Side-chain swaps in an antibody against a UBA domain-containing protein

The target, from a UBA domain-containing protein of Oceanospirillaceae: MDHNKLSTQLKQLLKQGYSKDEIRNLIIAPRAAVEQALCELQSQHNQQQQQARILRGQADFAISLRR

The starting antibody Fv: VH: EVQLVESGGGLVQPGGSLRLSCAASGFTFSEHYMNWVRQAPGKGLEWVGEIRNRWNDYTTHYAESVKGRFTISRDDSKNSLYLQMNSLKTEDTAVYYCARFVKDASKSPDEDLGKSPWGQGTTVTVSS VL: DIVMTQTPLSLSVTPGQPASISCKSSQSLLNSVGITLLNWVLQKPGQSPQRLIYEASKRDSGVPDRFSGSGSGTDFTLKISRVEAEDVGVYYCMQILDLVTFGQGTKLEIK

Predicted complex (target, then binder):
Amino acid sequence: MDHNKLSTQLKQLLKQGYSKDEIRNLIIAPRAAVEQALCELQSQHNQQQQQARILRGQADFAISLRR
Amino acid sequence: EVQLVESGGGLVQPGGSLRLSCAASGFTFSEHYMNWVRQAPGKGLEWVGEIRNRWNDYTTHYAESVKGRFTISRDDSKNSLYLQMNSLKTEDTAVYYCARFVKDASKSPDEDLGKSPWGQGTTVTVSS
Amino acid sequence: DIVMTQTPLSLSVTPGQPASISCKSSQSLLNSVGITLLNWVLQKPGQSPQRLIYEASKRDSGVPDRFSGSGSGTDFTLKISRVEAEDVGVYYCMQILDLVTFGQGTKLEIK
Repeated sequence: MDHNKLSTQLKQLLKQGYSKDEIRNLIIAPRAAVEQALCELQSQHNQQQQQARILRGQADFAISLRR
Repeated sequence: EVQLVESGGGLVQPGGSLRLSCAASGFTFSEHYMNWVRQAPGKGLEWVGEIRNRWNDYTTHYAESVKGRFTISRDDSKNSLYLQMNSLKTEDTAVYYCARFVKDASKSPDEDLGKSPWGQGTTVTVSS
Repeated sequence: DIVMTQTPLSLSVTPGQPASISCKSSQSLLNSVGITLLNWVLQKPGQSPQRLIYEASKRDSGVPDRFSGSGSGTDFTLKISRVEAEDVGVYYCMQILDLVTFGQGTKLEIK
């Protein structure tokens, strides 16, 4: 299975509210490929959340500097 | 075993407030969307709203009939789901169920993903 | 908003005879990975609802094989090949593709 197709499919399932265990049961692909893709998606999600937190903090800091 | 137990129902006057709780066990609560469903006496099932999982940022959605008056929240550390009901109306009288609607009912070696039980419900009566 | 329409709303059946309930959705219930997110739920008198059929056609654990679900896209059917007294109650179709919507329910009675 194409890695990009697998990652896209898993991301859609996660957005639709499938748990990781449900995904493991549904997807017919090598377990190692599924686990790699889930790990990558989790890291991307964590980075996106960390980036949003940083941007919110920068906005809060700028507001606090206003006289 | 998967269990959902609702509590907090009771008698309340119109305009009042009430908070419902749902205790969950037997599955990885934090990975699932959770829902409230209600059933007025002699009527069909009505979806009230959802709260999404952590991966989907706990976003909430509500039926139009309750939007702005009801708030769904969750505490993943306590495996608990909540429904805060404000500005209650007589038409909010119903049995309230919490529910997990699984998208894959295949069994898992680590948990019973195949079950989608409904709780026993908790009764809310809004009456003067 | 996905609208779910059930017919009939009431059904009276002689024991041992078949029953059929139709459910139509306002849009396809097939998700991006080929799963049809249509459930059938039974609420027996005085009980909480219980799932009978998931993914349009798959029986839940412990559901007798006289219950069968079929259909795809927007048209779905629940069939009971031989109705028994324990089958009385209200049957709901429900979608979980986009939020959650129930059909109006079909009350099954024994005549």

The site centers on the target's loop from Gly17 to Ser19 and the helices flanking it, and extends to a helical stretch bearing Leu41, Gln42 and His45. Antibody residues are marked VH or VL, and unmarked residues belong to the target. Numbering is sequential along each chain. All structures and binding changes here are a computational model's predictions, not observations.

1. Would VH Asp104Leu, in CDR-H3, make a stronger or a weaker candidate than the starting design? Weaker, the prediction says. The aspartate rests against Glu22 and Leu26, and its backbone hydrogen-bonds to Glu22. With leucine the complex cannot be modelled reliably, which suggests that a purely hydrophobic side chain suits this partly polar spot poorly.

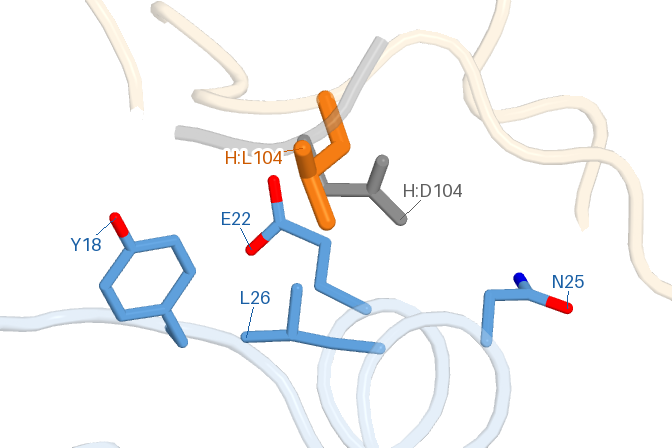
VH Asp104Leu beside Glu22, Asn25 and Leu26, with the old side chain gray, the new one orange and target residues blue. Throughout, dashed lines are the polar contacts of just the one model drawn; the text follows the consensus of the predictions, so the two can differ.

2. What's the binding verdict on VL Val33Thr, in CDR-L1? Unfavorable: weaker predicted binding. Valine packs against Leu13, while the threonine variant has no dependable pose. The two are similar in shape, so the likely cost is placing a hydroxyl against a nonpolar neighbor.

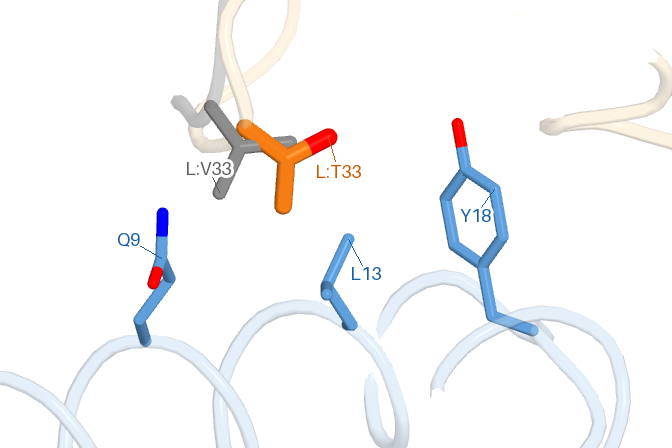
VL Val33Thr, laid onto the earlier design's pose, near Gln9, Leu13 and Tyr18.

3. Would VH Lys103Tyr, in CDR-H3, improve on the running best? No, it is a predicted setback. Lysine lies along Gly17 and Tyr18, with a hydrogen bond from its backbone to Glu22. Tyrosine leaves the binding arrangement uncertain, perhaps because a rigid ring cannot follow the loop as a flexible chain does.

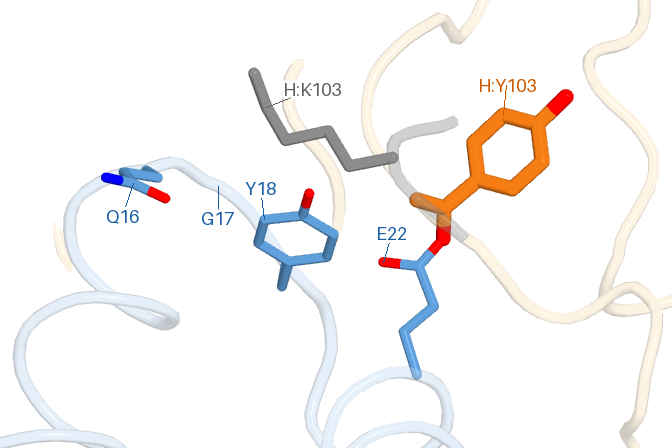
VH Lys103Tyr with Gln16, Gly17, Tyr18 and Glu22.

4. Would VH Tyr33Gln, in CDR-H1, bind more strongly or more weakly? More weakly, as modelled. Tyrosine hydrogen-bonds to the backbone of Lys15 and covers Gly17, and the variant cannot be placed with confidence. Glutamine can also form hydrogen bonds, so the ring's reach and flat surface probably matter.

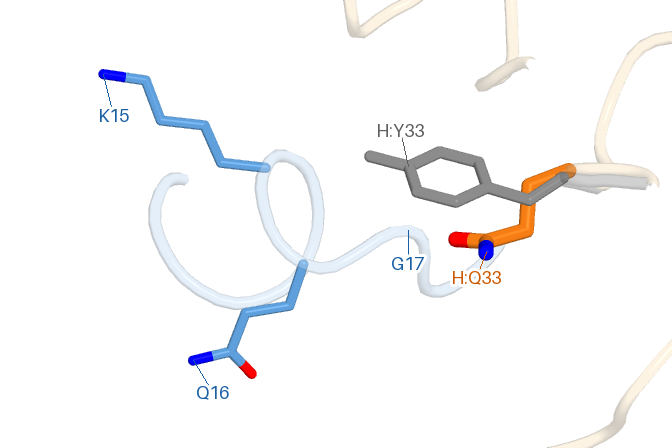
VH Tyr33Gln with Lys15, Gln16 and Gly17.

5. What's the verdict on VH Glu31Lys, also in CDR-H1? Very unfavorable: much weaker predicted binding. Glutamate hydrogen-bonds to the backbone of Lys20, where a helix begins, and no convincing pose emerges with lysine. Exposed backbone amides at the start of a helix welcome a negatively charged acceptor, which may explain the cost of reversing the charge.

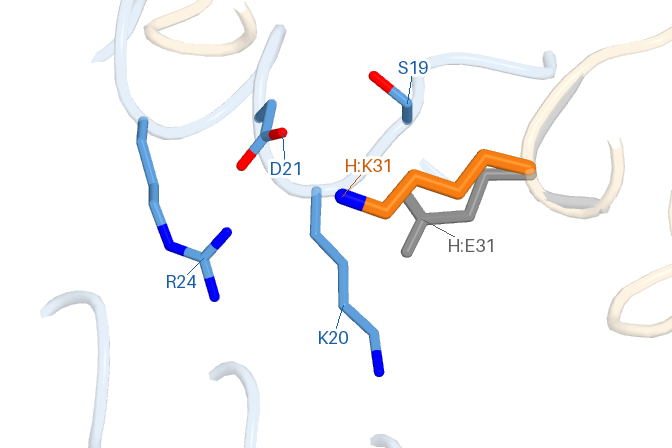
VH Glu31Lys, laid onto the earlier pose, near Ser19, Lys20, Asp21 and Arg24.

6. Would VH Asn56Ala, in CDR-H2, improve our hit? Yes, an improvement is predicted. Asparagine hydrogen-bonds to the backbone of Leu14 and packs against Lys15, whereas alanine only grazes Lys15. But VH Asn53 now bonds to the Leu14 backbone and VH Tyr33 packs against Lys15, although VL Ser32 loses its bond to Gln16. The smaller side chain seems to let its neighbors settle in, and the swap is carried forward.

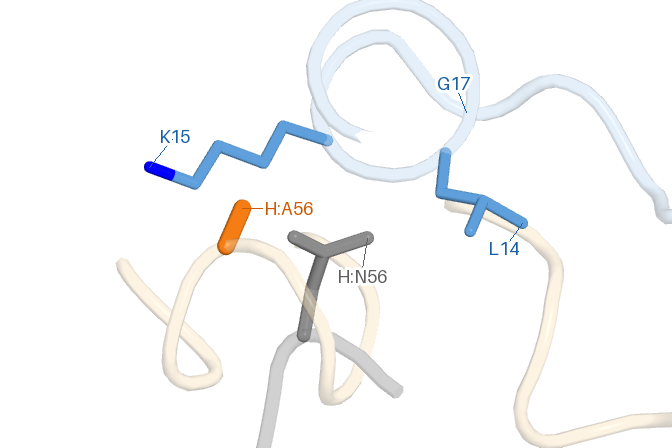
VH Asn56Ala with Leu14, Lys15 and Gly17.

7. Would VH Trp55Met, in CDR-H2, be a stronger or a weaker candidate? Far weaker, by prediction. Tryptophan spans Leu14, Lys15, Leu41 and His45, bridging separate helical stretches. Methionine yields no trustworthy pose, so hydrophobicity alone apparently cannot replace the broad ring.

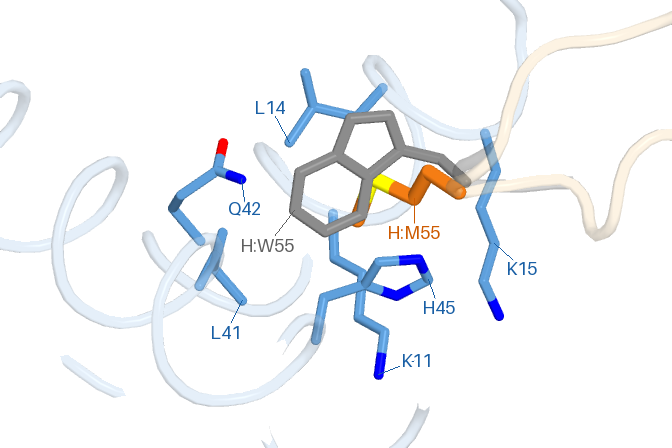
VH Trp55Met, laid onto the earlier pose, near Leu14, Lys15, Leu41 and His45.

8. What's the binding verdict on VL Asn31Ala, in CDR-L1? Very favorable: much stronger predicted binding. Asparagine's hydrogen bond to Tyr18 gives way to a faint touch, and VL Val33 now packs against that ring. VH Asp104 and the backbone of VH Ser106 gain hydrogen bonds to Asn25, while VH Asp104 stops packing against Glu22. The asparagine may have been holding the surfaces back from a better fit. This swap joins the running best.

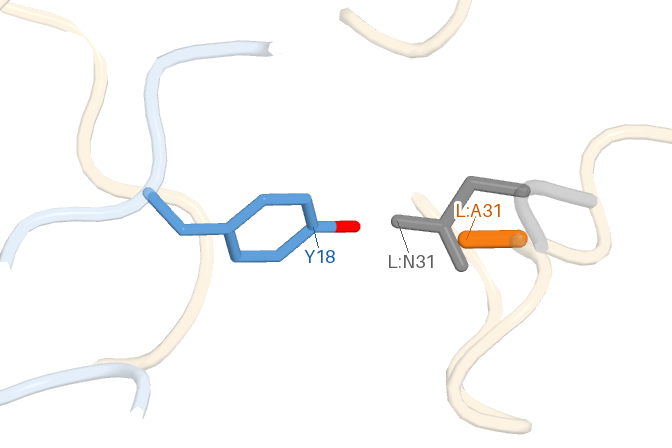
VL Asn31Ala with Tyr18.

9. Would VH Ala56Asn, restoring the earlier residue, improve the running best? No, it is a large computed setback. Alanine by now packs against Lys15, and asparagine instead bonds to that residue's backbone. Meanwhile VH Trp55 loses contact with Gln42, and VH Lys103 loses its bond to the Gln16 backbone. Again, asparagine here appears to make its hydrogen bond at the expense of the wider fit.

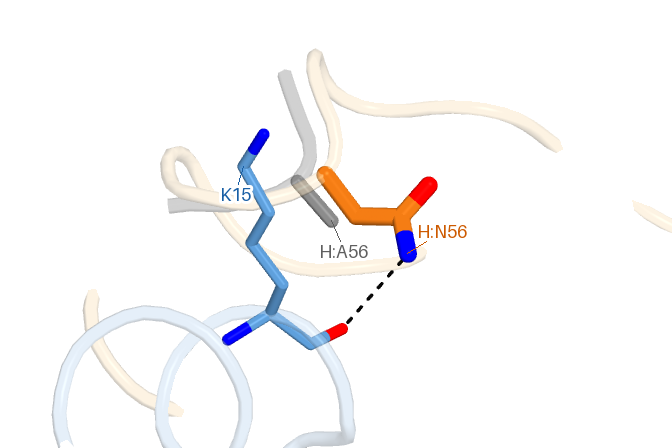
VH Ala56Asn with Lys15.

10. Would VH Lys107Asn, in CDR-H3, be a stronger or a weaker binder? Weaker, the model suggests. The lysine's backbone hydrogen-bonds to Asn25, which the asparagine scarcely reaches. A side chain can influence where its backbone sits, and that may be what happens here.

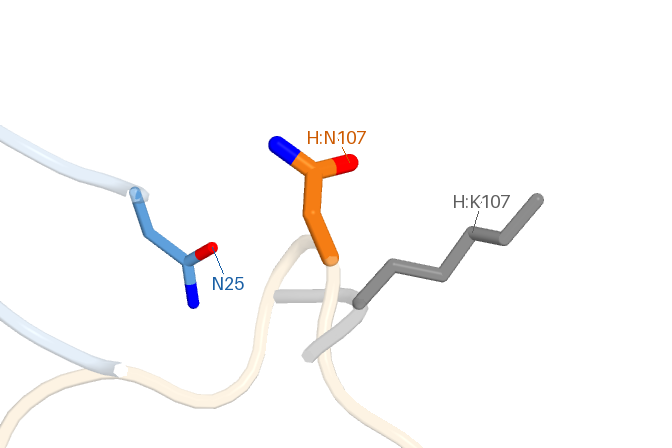
VH Lys107Asn with Asn25.

11. What's the verdict on VH Lys103His? Very unfavorable: much weaker computed binding. In the running best, lysine bonds to the Gln16 backbone, lies against Tyr18 and bonds through its own backbone to Glu22. Histidine, like tyrosine, gives no reliable pose. Neither ring offers a long, flexible chain with a charged tip, which this position seems to need.

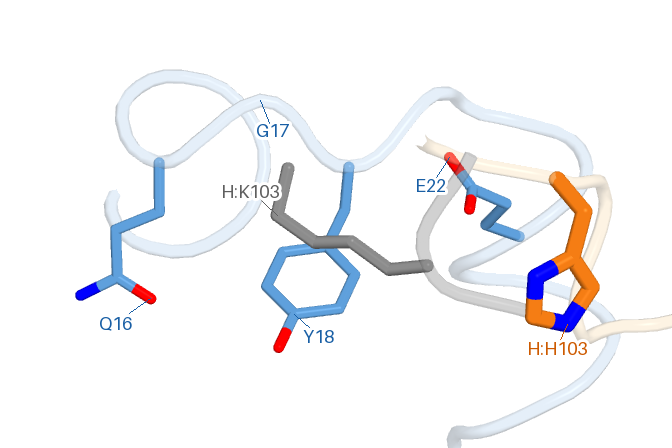
VH Lys103His, laid onto the earlier pose, near Gln16, Gly17, Tyr18 and Glu22.

12. Would VH Leu113Ile, in CDR-H3, improve our hit? No, it is predicted to be a lateral change. Leucine rests on Asp21 and Glu22, while isoleucine keeps only Asp21, and VH Asp104 loses its bond to Asn25. Those losses have no evident cost, and leucine stays.

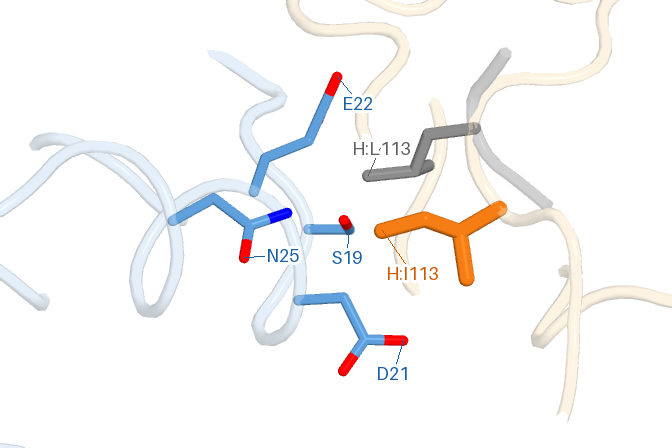
VH Leu113Ile with Ser19, Asp21, Glu22 and Asn25.

13. Would VL Ile35Phe, in CDR-L1, make a stronger or a weaker candidate? Far weaker, as computed. Both residues pack against Leu26, so the differences lie elsewhere. VH Arg54 gains a hydrogen bond to Asn46 and VH Asp104 packs against Glu22, but VH Ala56 leaves Lys15, and the bonds from VH Lys103 to Gln16 and VH Asp104 to Asn25 disappear. The larger ring plausibly shifts the whole interface.

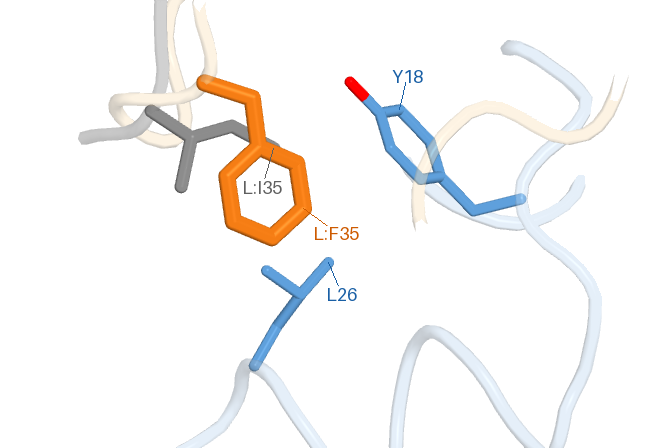
VL Ile35Phe with Tyr18 and Leu26.

14. What's the binding verdict on VH Glu31Asp? Indifferent: no real change is predicted. Glutamate packs against Ser19 and Lys20 and bonds to the Lys20 backbone. The shorter aspartate only brushes these and Gly17, and VH Ser106 loses its backbone bond to Asn25. Set beside the lysine result, this suggests that charge matters more here than the particular hydrogen bond. Glutamate is retained.

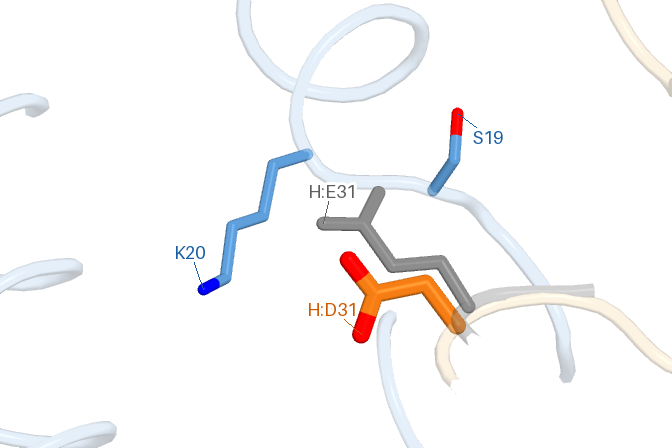
VH Glu31Asp with Ser19 and Lys20.

15. Would VH Trp55Asn improve on the running best? No, a large setback is expected. Tryptophan now covers Leu14, Lys15, Leu41, Gln42 and His45, and with asparagine the model finds no credible arrangement. A small polar residue fails as methionine does, strengthening the case for a wide aromatic surface.

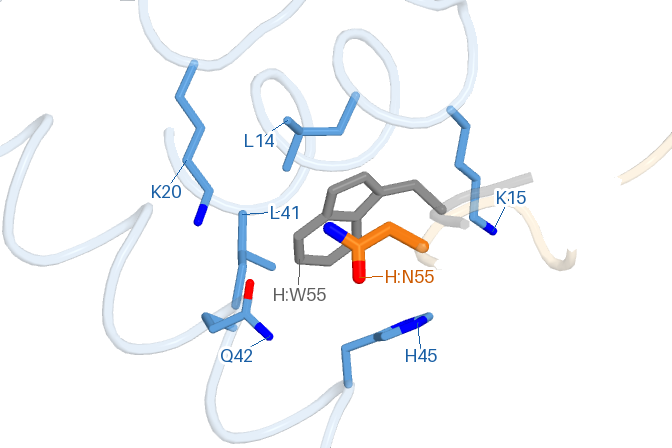
VH Trp55Asn, laid onto the earlier pose, near Leu14, Lys15, Leu41, Gln42 and His45.

16. Would VH Leu113Val bind more strongly or more weakly? Neither; it is modelled as equivalent. Leucine's packing against Asp21 and Glu22 dwindles to a light touch on Asp21. As the isoleucine trial also suggests, hydrocarbon lying against these acids probably contributes little. The running best is unchanged.

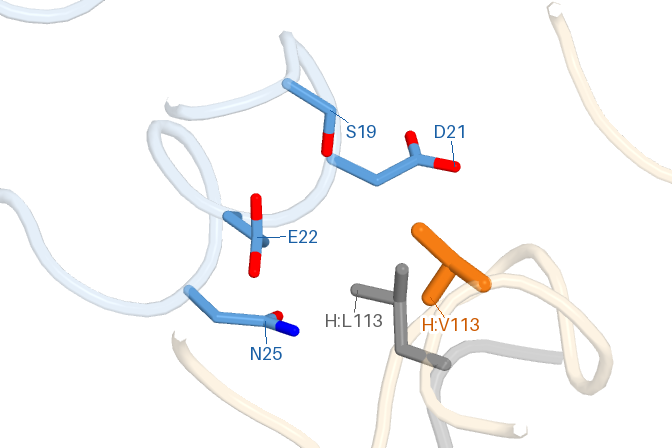
VH Leu113Val with Ser19, Asp21, Glu22 and Asn25.

17. What's the verdict on VH Arg54Asp, in CDR-H2? Favorable: stronger predicted binding. Arginine hydrogen-bonds to Gln42 but sits near the positive charge of Lys20. Aspartate instead bonds to His45 and packs against it. Relief of repulsion and the new contact likely outweigh the loss of VH Ala56's packing against Lys15 and VH Ser106's backbone bond to Asn25. The swap is kept.

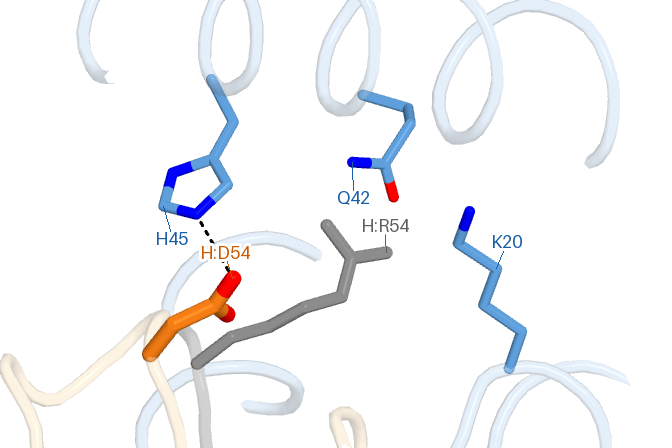
VH Arg54Asp with Lys20, Gln42 and His45.

The best design overall carries VH Arg54Asp, VH Asn56Ala and VL Asn31Ala. It is predicted to bind far better than the start, and its interface is modelled with confidence.

Its sequence: VH: EVQLVESGGGLVQPGGSLRLSCAASGFTFSEHYMNWVRQAPGKGLEWVGEIRNDWADYTTHYAESVKGRFTISRDDSKNSLYLQMNSLKTEDTAVYYCARFVKDASKSPDEDLGKSPWGQGTTVTVSS VL: DIVMTQTPLSLSVTPGQPASISCKSSQSLLASVGITLLNWVLQKPGQSPQRLIYEASKRDSGVPDRFSGSGSGTDFTLKISRVEAEDVGVYYCMQILDLVTFGQGTKLEIK

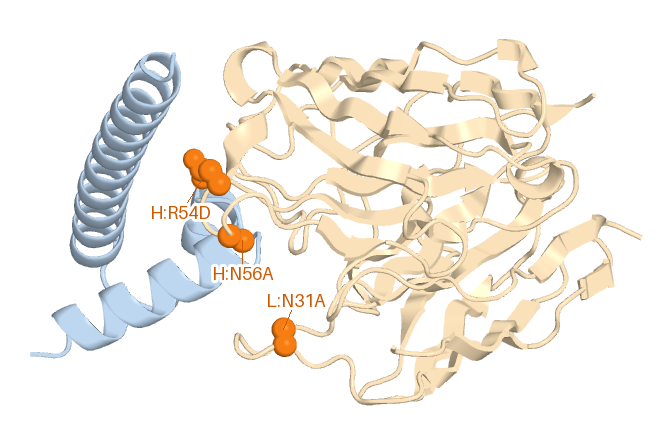
The whole final complex, with the target pale blue, the binder pale orange and side chains that differ from the start as orange spheres.

So what does this target want from a binder? The predictions favor a broad aromatic, VH Trp55, across the patch from Leu14 and Lys15 to Leu41, Gln42 and His45. Around the target's loop they favor the ring and hydroxyl of VH Tyr33 and the flexible VH Lys103, both bonding to target backbone. Acidic side chains suit VH 31 near Lys20, VH 54 at His45 and VH 104 at Asn25, while the compact hydrophobic VL Val33 and VL Ile35 suit Leu13, Tyr18 and Leu26.

At VH 56 and VL 31 the predictions prefer alanine to asparagine, even at the price of a direct hydrogen bond, and VH 113 accepts leucine, isoleucine or valine. They argue against positive charge near Lys20, rings at VH 103 or VL 35, a polar group at VL 33, and giving up the aromatics at VH 33 and VH 55 or the lysine at VH 107.